What makes a nanobody better against a Schistosoma TRM112-like protein?

The residue to notice first at this site is a tyrosine on a target loop, an aromatic ring with a polar hydroxyl that several parts of the binder can reach at once. Beside it runs an exposed strand with a lysine on it, whose backbone is open to hydrogen bonding. The target is the multifunctional methyltransferase subunit TRM112-like protein from Schistosoma, and the binder is a nanobody. Structures and changes in binding alike are computed here, not measured, so whether any of these designs really binds is unknown.

The target sequence is: MGFCENVGQLNLLGALFVVSRLLLHLQCGHSKLLGLRTRFEDQYFRRNNFICWLAVRMKLFLHNILTSRVLKSVKVGYPLKLKANTLKVSTVDYDPASVARLIPKVEWSVVKSVADEIGEEYIPCLPEEVPVNYSENEEFLKLAHRALLEVDVMEGVLVCPETGREFTISNGIPNMLVNEGE

The starting nanobody is: QVQLQESGGGLVQAGGSLTLSCAVSGLTDPIYILGWFRQAPGKEREFVAAINTRTGRTYYTDSVKGRFTISRDNAKNTVFLQMNSLKPEDTAVYYCAASEIIPLNGKMPEEYFDYWGQGTQVTVSS

Structure prediction before any mutation:
Amino acid sequence: MGFCENVGQLNLLGALFVVSRLLLHLQCGHSKLLGLRTRFEDQYFRRNNFICWLAVRMKLFLHNILTSRVLKSVKVGYPLKLKANTLKVSTVDYDPASVARLIPKVEWSVVKSVADEIGEEYIPCLPEEVPVNYSENEEFLKLAHRALLEVDVMEGVLVCPETGREFTISNGIPNMLVNEGE
Amino acid sequence: QVQLQESGGGLVQAGGSLTLSCAVSGLTDPIYILGWFRQAPGKEREFVAAINTRTGRTYYTDSVKGRFTISRDNAKNTVFLQMNSLKPEDTAVYYCAASEIIPLNGKMPEEYFDYWGQGTQVTVSS
């Protein structure tokens, strides 16, 4: 049993690593099971595990990339109207390189608009535009980190801007599944 | 690690006043809501009052508005409930509670609160 204990410890560490990676892949698969459609093509999530991981919880990053184009009659479906009923604010480890990689993928005017609606008591006032050389601007990256990653909409509604179709957010997870023929 | 300890309960005549205190230790930065619930014998636990620790916004159930005041001592991480004009219907065990969930609609269902004290008895005699 000594070898089994040593293999058990190594297997436990390896199993935790494998389970962590598998959970990330399952979370990516769950975006399609939730009917999520984004401004980006489907392959975008499959090739970027960090972006895929972010696309599970209703953070402002996820709001920024979601569309209602799951509805057949919708051409643009962006941005979705966000009606937040409850929030959760939490500390997320700050990684400036990761934040900087998100900025080119974000429609900043939409982030600014939603952050203003949520209020400066939760998200400090954001600049109107992404500054030049933003990747070297620590103050801006910290604001973006707060806005994009540290506020979860736990309960609320996403609303299609063209049709008014509502999609529920429950426990921080949007459900955008639709019936056939919608 | 978050611990909540109530004190200040007791027996009081109807029309009287009490102040409850809740000492909060192990508090992490994401806790935005501190509040009070109460449970009368044979009844479900119900929301009484809460305060948002970052904004100072207060919340009250209708039956205590104008009689109870929630406040916070920033220096000591202590939450107070000043209870005035007490009625026999206010008799209950009062629980201090904490939540990371911020309700924007003012509703405070019990399931939002993950951290609870052990309770302090308030008895209002007629």
């Amino acid at each position: 049993m000594g070898f089994c204990e040593n293999v058990g410890q190594l297997n436990l560490l390896g199993a935790l690593f494998v389970v962590s990676r598998l959970l990330l892949h399952l979370q990516c698969g769950h975006s399609k099971l939730l009917g999520l459609r984004t401004r980006f093509e489907d392959q975008y999530f499959r090739r970027n595990n960090f972006i895929c991981w972010l696309a599970v919880r209703m953070k402002l990053f996820l709001h920024n990339i979601l569309t209602s184009r799951v509805l057949k009659s919708v051409k643009v479906g962006y941005p979705l109207k966000l009606k937040a009923n409850t929030l959760k604010v939490s500390t997320v480890d700050y990684d400036p390189a990761s934040v900087a990689r998100l900025i080119p993928k974000v429609e900043w005017s939409v982030v600014k608009s939603v952050a203003d609606e949520i209020g400066e008591e939760y998200i400090p006032c954001l600049p109107e535009e992404v500054p030049v050389n933003y990747s070297e601007n620590e103050e801006f990256l910290k604001l973006a980190h707060r806005a994009l990653l540290e506020v979860d909409v736990m309960e609320g509604v996403l609303v299609c801007p063209e049709t008014g179709r509502e999609f529920t957010i429950s426990n921080g997870i949007p459900n955008m599944l639709v019936n056939e023929g919608e | 690690q978050v611990q909540l300890q109530e004190s200040g309960g007791g027996l009081v005549q109807a029309g009287g006043s009490l102040t409850l205190s809740c000492a909060v230790s192990g508090l992490t930065d994401p806790i935005y809501i501190l509040g009070w619930f109460r449970q009368a014998p044979g009844k479900e636990r119900e929301f009484v009052a809460a305060i948002n620790t970052r904004t100072g916004r207060t919340y009250y159930t209708d039956s205590v508005k104008g009689r109870f005041t929630i406040s916070r001592d920033n220096a000591k991480n202590t939450v107070f409930l000043q209870m005035n004009s007490l009625k026999p219907e206010d008799t209950a065990v009062y629980y201090c509670a904490a939540s990371e969930i911020i309700p924007l609609n003012g509703k405070m269902p019990e399931e939002y609160f993950d951290y609870w004290g052990q309770g302090t008895q308030v008895t209002v005699s007629s």

On the target, the loop tyrosine is Tyr122, with Glu121 next to it, and the strand runs from Ala84 to Val89. The binder's third loop (CDR3) does most of the work. Its Ile102 and Leu104 make backbone-to-backbone hydrogen bonds with target Leu87 and Asn85, and their side chains pack nearby. Binder Glu100 forms a salt bridge with target Lys88, Ile101 packs against Thr86, Lys88 and Met154, and Tyr112 packs against Thr86. From the first two loops, Tyr32 packs on Val89 and Tyr122, Asn52 hydrogen-bonds to Tyr122, and Thr55 rests on Glu121. This design is the first "current lead"; each step below is a trial built on whichever design holds that place.

Step 1 puts histidine in place of Asn52, the CDR2 residue that hydrogen-bonds to target Tyr122. The substitution is expected to hurt binding badly, and the current lead stays. The model cannot place the histidine reliably, so there are no contacts to read. Histidine is bulkier than asparagine, which may upset a snug fit, but that is a guess.

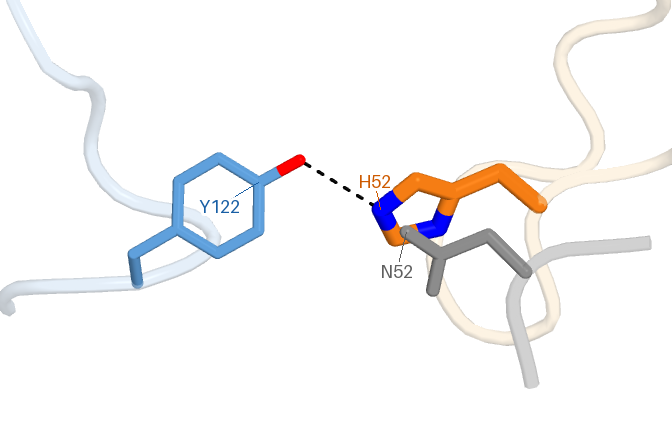
Histidine in place of binder Asn52, near target Tyr122; the old side chain is gray, the new one orange and the target's residues blue. These views use one predicted model apiece and draw its polar contacts as dashes; only those that persist from model to model count as bonds in the text.

Step 2 pairs glutamine in place of Tyr32 with tyrosine in place of Asn52. The old Tyr32 packs on target Val89 and Tyr122; the old Asn52 hydrogen-bonds to Tyr122. The pair ranks lower than the current lead, which is kept. Gln32 now hydrogen-bonds to the backbone of Val89, and Tyr52 packs on Tyr122. Binder Arg57 even gains a salt bridge with Glu121, and Leu104 reaches Tyr122. A likely cost is the aromatic ring lost at position 32, though the two changes can't be separated.

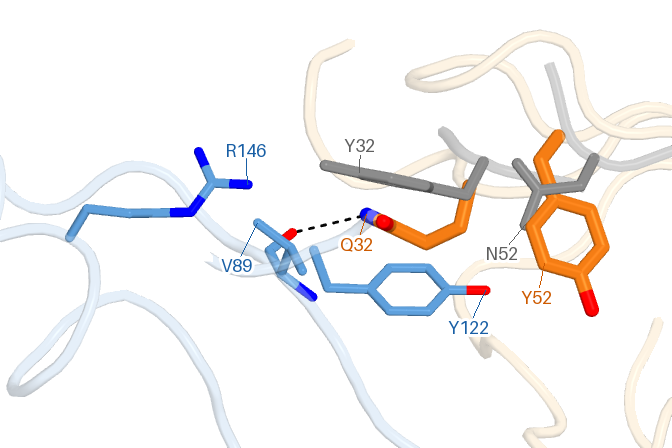
Glutamine in place of binder Tyr32 and tyrosine in place of Asn52, with target Val89, Tyr122 and Arg146.

Step 3 moves to CDR3, with serine in place of Ile102 and tyrosine in place of Leu104. Ile102 packs on target Leu87 and Tyr122, Leu104 packs on Ala84, Asn85 and Leu87, and both make backbone hydrogen bonds to the strand. Together the substitutions are predicted to destabilize the complex strongly, so the current lead stands. Neither new residue has a trustworthy position. Serine is small and polar where isoleucine was greasy, which probably leaves Leu87 poorly covered.

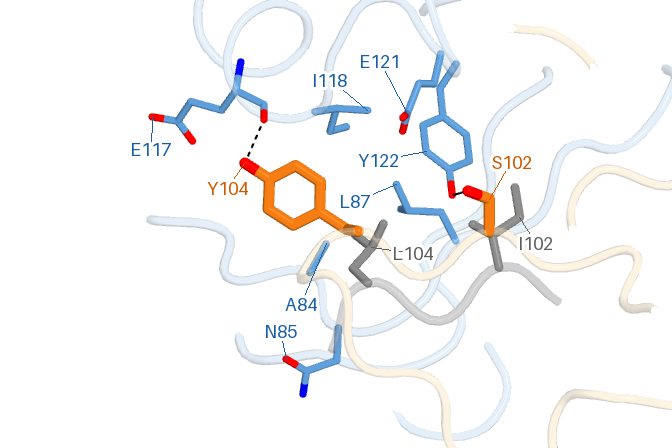
Serine in place of binder Ile102 and tyrosine in place of Leu104, with target Ala84, Asn85, Leu87 and Tyr122 among the residues drawn.

Step 4 tries phenylalanine in place of Pro30 and isoleucine in place of Tyr32, both in CDR1. Pro30 has no steady contact with the target, while Tyr32 packs on Val89 and Tyr122. By the score this pair is far inferior, and it is not carried forward. The model settles on no dependable placement for either side chain. Isoleucine is greasy but has neither ring nor hydroxyl, which may suit Tyr122 less well.

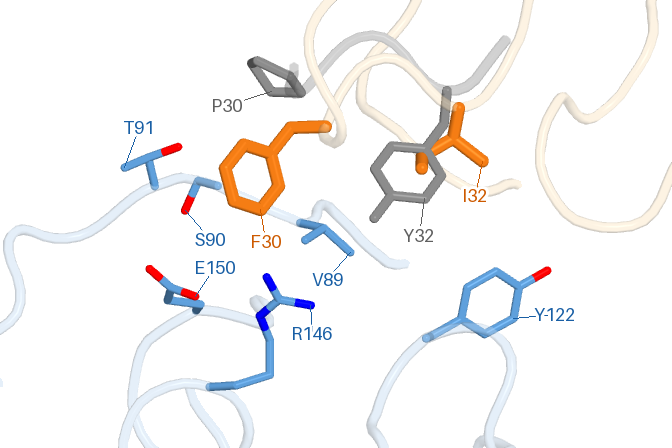
Phenylalanine in place of binder Pro30 and isoleucine in place of Tyr32, with target Val89, Thr91, Tyr122 and Arg146 among the residues drawn.

Step 5 combines serine in place of Pro30 with histidine in place of Asn52. Pro30 is still without a steady target contact, and Asn52 still hydrogen-bonds to Tyr122. This pair ranks higher, and becomes the current lead. His52 keeps a hydrogen bond to Tyr122 and also packs on it, as an aromatic side chain plausibly can, while Ser30 only grazes Val89. The same histidine alone was expected to hurt in step 1, so the gain belongs to the pair; the contacts don't show what the serine adds.

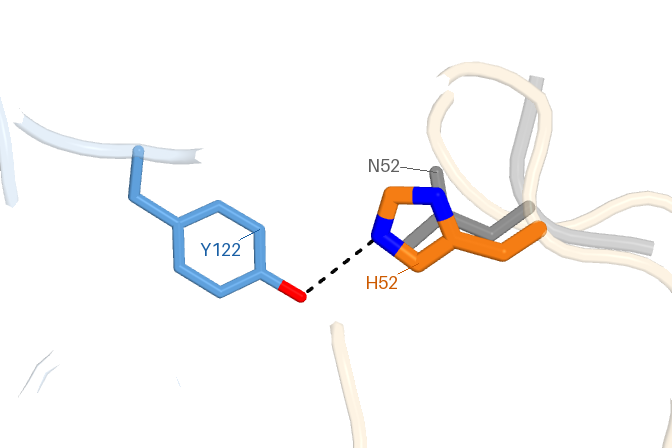
Histidine in place of binder Asn52, near target Tyr122.

Step 6 places glycine at Tyr32 and glutamine at Pro103. Tyr32 packs on target Val89 and Tyr122; Pro103, in CDR3, makes only light contact with Asn85 and Thr86. The double substitution is expected to hurt a great deal, and the lead from step 5 remains. No reliable pose emerges for either residue. Glycine has no side chain to cover Val89 and Tyr122, a probable part of the loss.

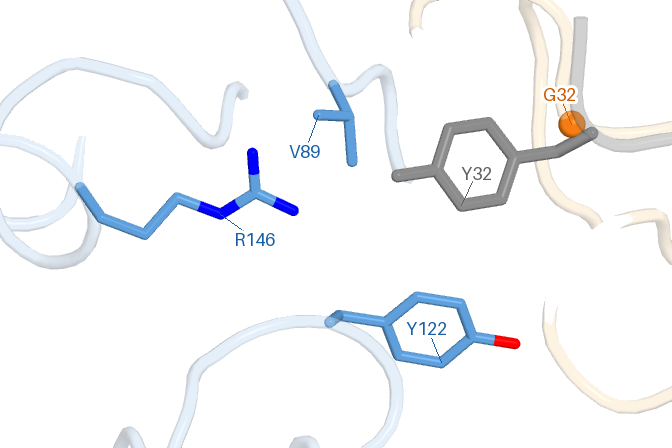
Glycine in place of binder Tyr32, with target Val89, Tyr122 and Arg146.

Step 7 introduces isoleucine in place of Tyr32 together with phenylalanine in place of Ile101. The tyrosine packs on Val89 and Tyr122, and in the current lead Ile101 packs on Thr86 and Lys88. The result ranks far lower, so nothing is carried over. Both new side chains are left without a confident position. Phenylalanine is larger than isoleucine and may not fit the same space, but the change at position 32 could be just as much to blame.

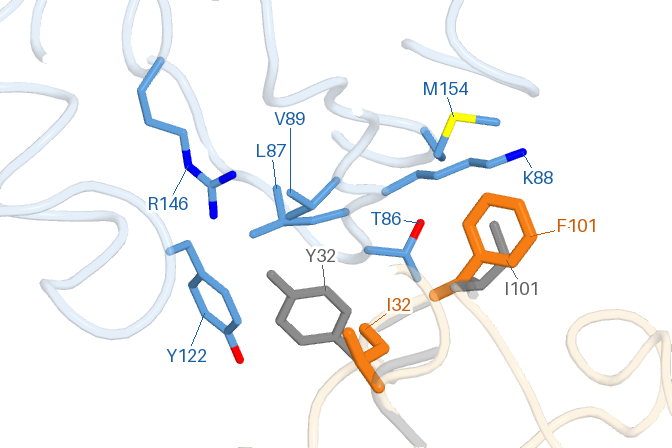
Isoleucine in place of binder Tyr32 and phenylalanine in place of Ile101, laid onto the earlier design's pose, with target Thr86, Lys88, Val89 and Tyr122 among the residues drawn.

Step 8 returns to the strand-pairing residues, with tryptophan in place of Ile102 and valine in place of Leu104. Ile102 covers target Leu87 and Tyr122, Leu104 covers Ala84, Asn85 and Leu87, and each holds a backbone hydrogen bond. The pair is predicted to destabilize the complex severely; the current lead is unchanged. Again the model offers no placement to rely on. One side chain is much larger than before and the other smaller, so a poor fit is the simplest reading.

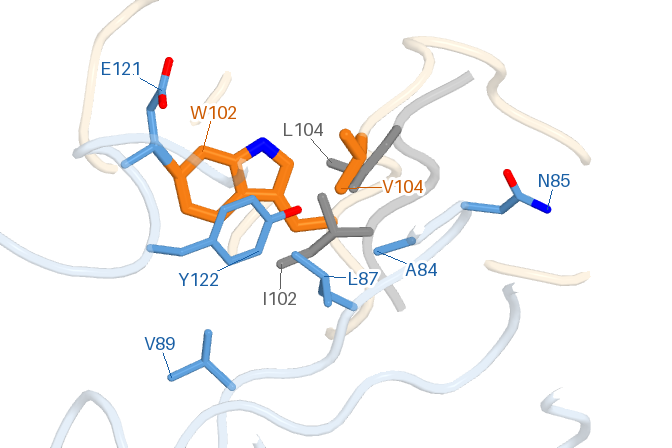
Tryptophan in place of binder Ile102 and valine in place of Leu104, with target Ala84, Asn85, Leu87 and Tyr122 among the residues drawn.

Step 9 is a single substitution, tyrosine in place of Asp29 in CDR1, a residue with no steady contact to the target. It comes out inferior by the score, and the current lead holds. Tyr29 does find a hydrogen bond, to target Thr91. The contacts therefore don't explain the drop; an added hydrogen bond is no guarantee of a better predicted complex.

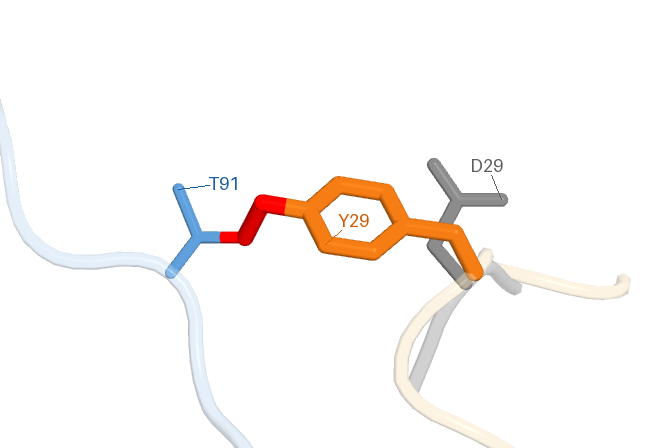
Tyrosine in place of binder Asp29, near target Thr91.

Step 10 changes Thr55 to leucine and Ile101 to valine. Thr55 packs on target Glu121, and Ile101 on Thr86 and Lys88. Together they are expected to hurt badly, so the design is dropped. Leu55 still packs on Glu121, but Val101 keeps only Thr86, and His52 no longer packs on Tyr122. Valine is shorter than isoleucine, which could account for the missing Lys88 contact, though the pair leaves the blame shared.

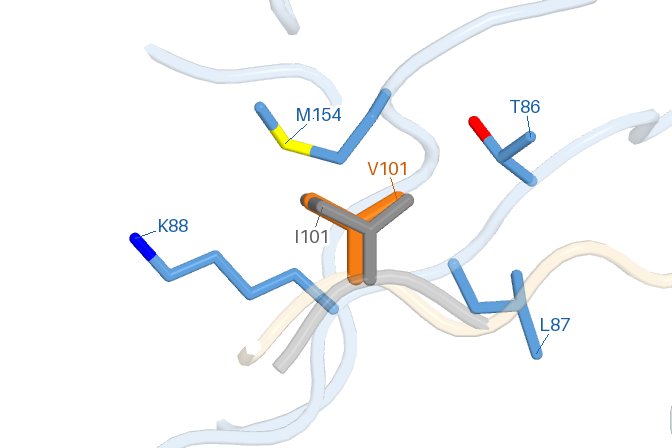
Valine in place of binder Ile101, with target Thr86, Leu87, Lys88 and Met154.

Step 11 swaps Pro103 for aspartate, and nothing else. The proline lightly touches target Asn85 and Thr86. The score barely distinguishes this version from the current lead, which is kept. Asp103 packs on Thr86. Thr86 is uncharged and polar, so it plausibly tolerates an acid without rewarding it.

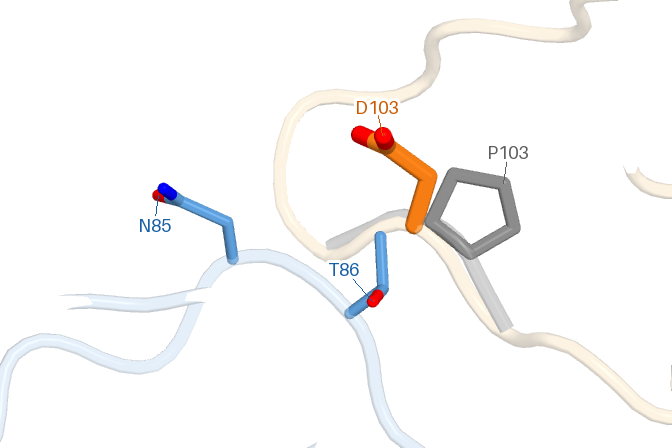
Aspartate in place of binder Pro103, with target Asn85 and Thr86.

Step 12 sets histidine in place of Tyr32 and glutamine in place of Glu100. The tyrosine packs on Val89 and Tyr122; the glutamate packs on target Lys88 and forms a salt bridge with it. The pair ranks far lower, and the current lead survives. Neither replacement is placed with confidence. Glutamine carries no charge, so it cannot replace the salt bridge to Lys88, a likely contributor alongside the change at position 32.

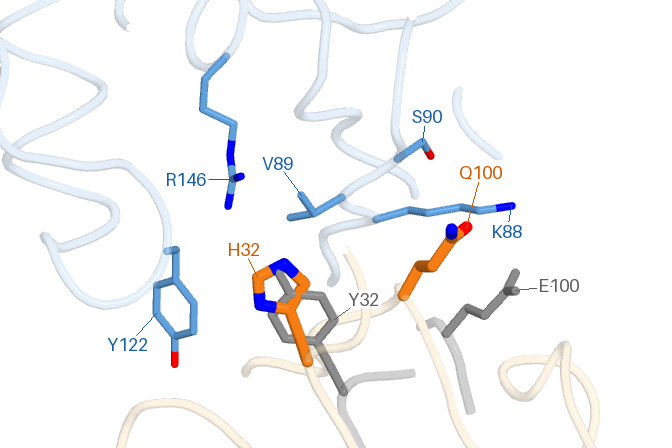
Histidine in place of binder Tyr32 and glutamine in place of Glu100, with target Lys88, Val89, Tyr122 and Arg146 among the residues drawn.

Step 13 joins leucine in place of Tyr32 with proline in place of Leu104. Tyr32 packs on Val89 and Tyr122, while Leu104 packs on Ala84, Asn85 and Leu87 and shares a backbone hydrogen bond with Asn85. The two are predicted to destabilize the complex by a wide margin, and are set aside. No firm pose is available for either. Proline is smaller than leucine and probably covers less of the strand, but the pair hides each change's share.

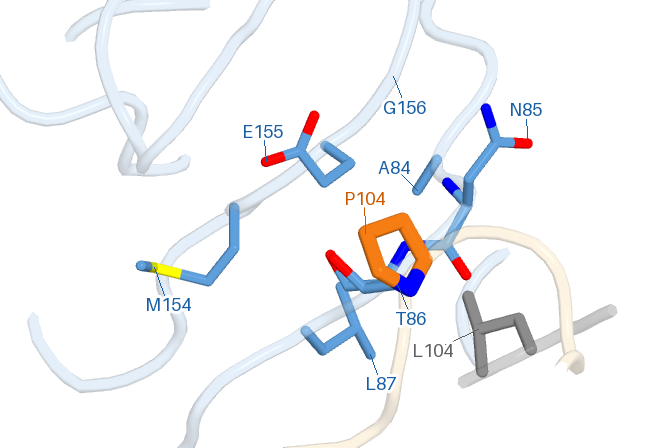
Proline in place of binder Leu104, laid onto the earlier design's pose, with target Ala84, Asn85, Leu87 and Glu155 among the residues drawn.

Step 14 makes one change, lysine in place of Pro109, a CDR3 residue with no steady contact to the target. It is predicted to stabilize the complex strongly, and takes over as the current lead. Lys109 itself still makes no steady contact. Elsewhere, binder Tyr112 gains a hydrogen bond to target Glu155, while His52 loses its packing on Tyr122. The new hydrogen bond may be part of the benefit, but the contacts don't show how the lysine brings it about.

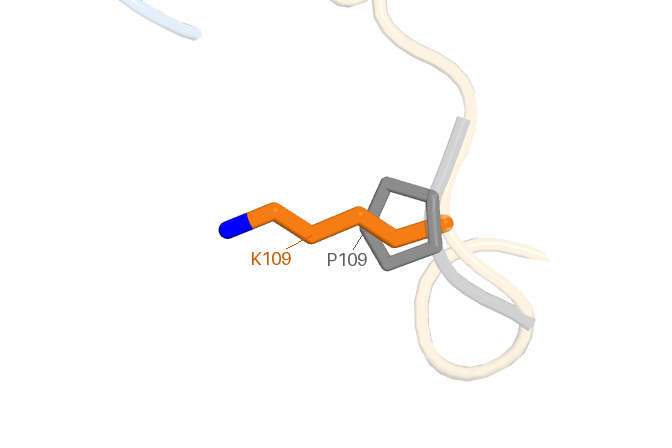
Lysine in place of binder Pro109, with no target residue close enough to be drawn.

Step 15 replaces Ile101 with glutamate. In the new lead, this isoleucine packs on target Thr86, Lys88 and Met154. The substitution is far inferior by the score, so isoleucine stays. Glu101 hydrogen-bonds to Thr86 and packs on Thr86 and Met154, and Leu104 now reaches Tyr122. But the hydrogen bond from Tyr112 to Glu155 is gone. Glu101 also sits close to Glu155, and repulsion between two negative charges is the likeliest reason.

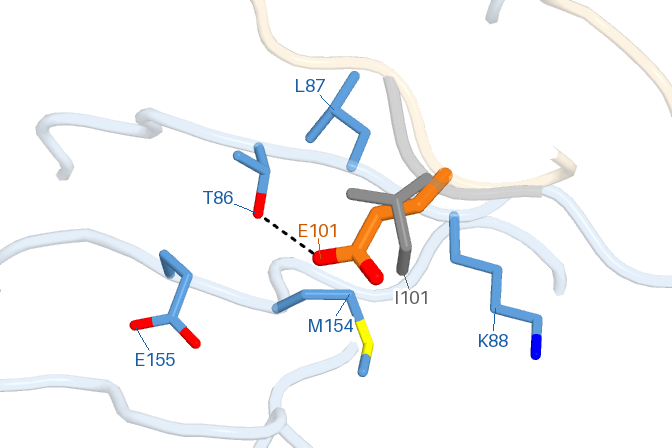
Glutamate in place of binder Ile101, with target Thr86, Lys88, Met154 and Glu155 among the residues drawn.

Step 16 exchanges Ser30 for valine and Thr55 for lysine. Ser30 just brushes Val89, and Thr55 packs on Glu121. The pair is expected to hurt markedly and goes no further. Val30 has no steady contact, while Lys55 still packs on Glu121. A positive lysine beside a negative glutamate looks sensible on paper, yet no salt bridge appears, and the contacts leave the size of the loss unexplained.

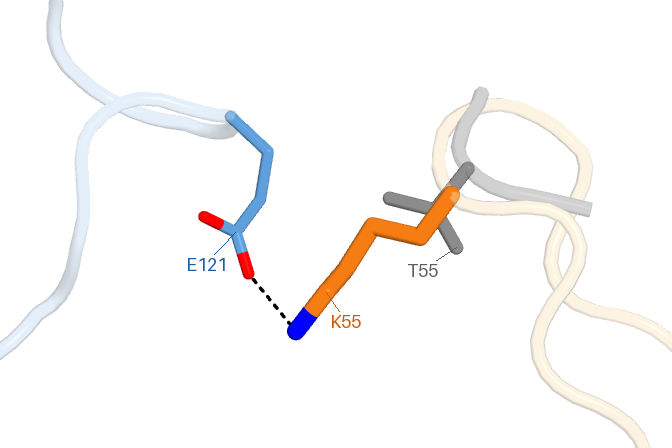
Lysine in place of binder Thr55, near target Glu121.

Step 17 tests glutamine in place of Pro103 by itself. The proline makes its usual light contact with Asn85 and Thr86. This version ranks far lower than the current lead, which remains in place. Gln103 packs on Thr86, but neighboring Ile101 loses its packing on Thr86 and Met154. The longer, polar side chain may be displacing a greasy contact that matters more.

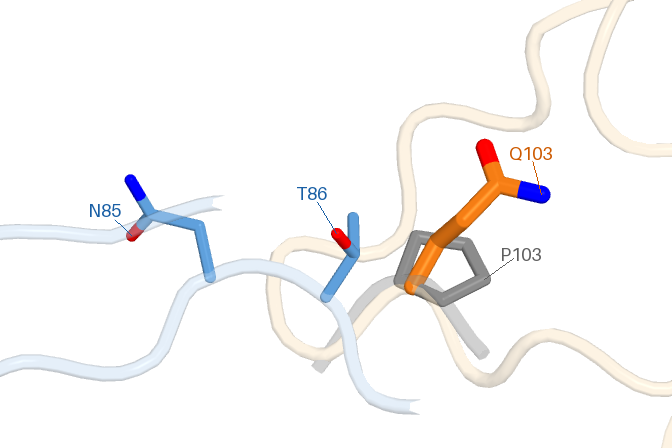
Glutamine in place of binder Pro103, with target Asn85 and Thr86.

Step 18 couples glycine in place of Asn105 with lysine in place of Tyr112. Asn105 lightly touches target Asn85; Tyr112 packs on Thr86 and hydrogen-bonds to Glu155. The double substitution is predicted to destabilize the complex heavily, and it is not adopted. The model gives neither residue a position worth trusting. Lysine's charge could in principle suit Glu155, but it has no aromatic ring to lay against Thr86, which may matter more.

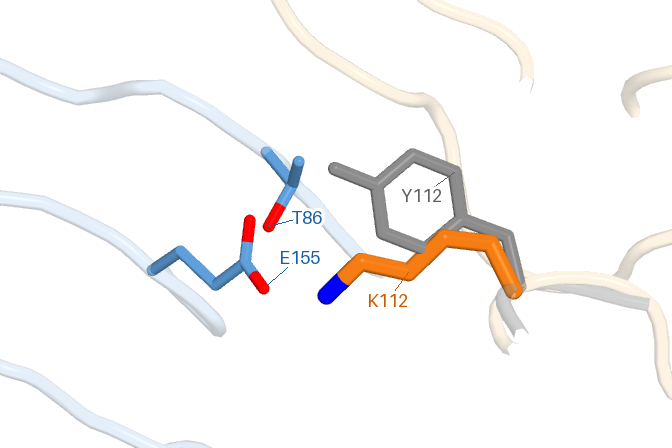
Lysine in place of binder Tyr112, laid onto the earlier design's pose, with target Thr86 and Glu155.

The overall best is therefore the design from step 14, which carries serine at 30, histidine at 52 and lysine at 109. It ranks far higher than the starting design, and the model is confident in its predicted interface. Its Tyr32 also hydrogen-bonds to target Arg146, in addition to packing on Val89 and Tyr122.

The final nanobody is: QVQLQESGGGLVQAGGSLTLSCAVSGLTDSIYILGWFRQAPGKEREFVAAIHTRTGRTYYTDSVKGRFTISRDNAKNTVFLQMNSLKPEDTAVYYCAASEIIPLNGKMKEEYFDYWGQGTQVTVSS

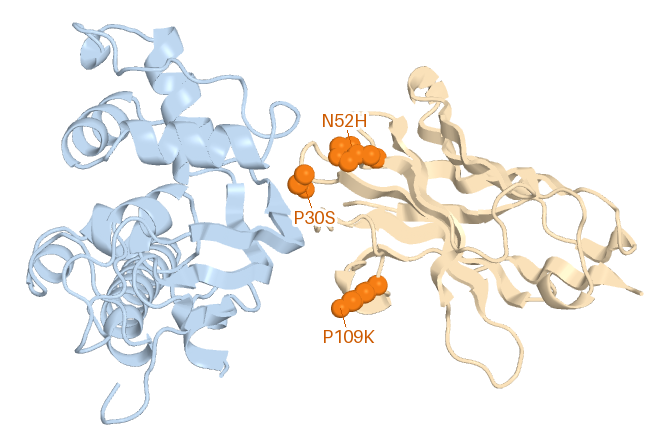
The whole final complex, with the target in pale blue, the binder in pale orange, and the side chains that differ from the start as orange spheres.

So what does this target want from a binder? The predictions favor a greasy CDR3 segment running along the strand from Ala84 to Lys88. Isoleucine at 102 and leucine at 104 pack there and pair backbone to backbone with Leu87 and Asn85. Every replacement tried at these two positions came out far worse, though always with a second change alongside. Isoleucine also looks best at 101: glutamate alone is expected to hurt badly there, while valine and phenylalanine did poorly only in pairs.

Charge needs matching to its surroundings. An acid at 100 suits target Lys88, and losing it probably costs binding, although glutamine was tried only together with a change at 32. Near Glu155, avoid another acid; a tyrosine at 112, which can both pack on Thr86 and hydrogen-bond to Glu155, is the better-supported choice.

For Val89 and Tyr122, keep tyrosine at 32. Glutamine, isoleucine, glycine, histidine and leucine all ranked lower, each within a pair, and none of them offers both an aromatic ring and a hydroxyl. At 52, histidine is favored with serine at 30 but not with the original proline, so treat those two as a unit. Threonine at 55 is the safe option beside Glu121, since leucine and lysine both appeared in losing pairs.

At the edges, position 103 accepts proline or aspartate about equally in the background tested, but glutamine is predicted to be costly. Tyrosine at 29 is a poor trade despite its extra hydrogen bond. Lysine at 109 is strongly favored without touching the target, a reminder that a residue outside the interface can still matter to the prediction, even when the contacts don't say why.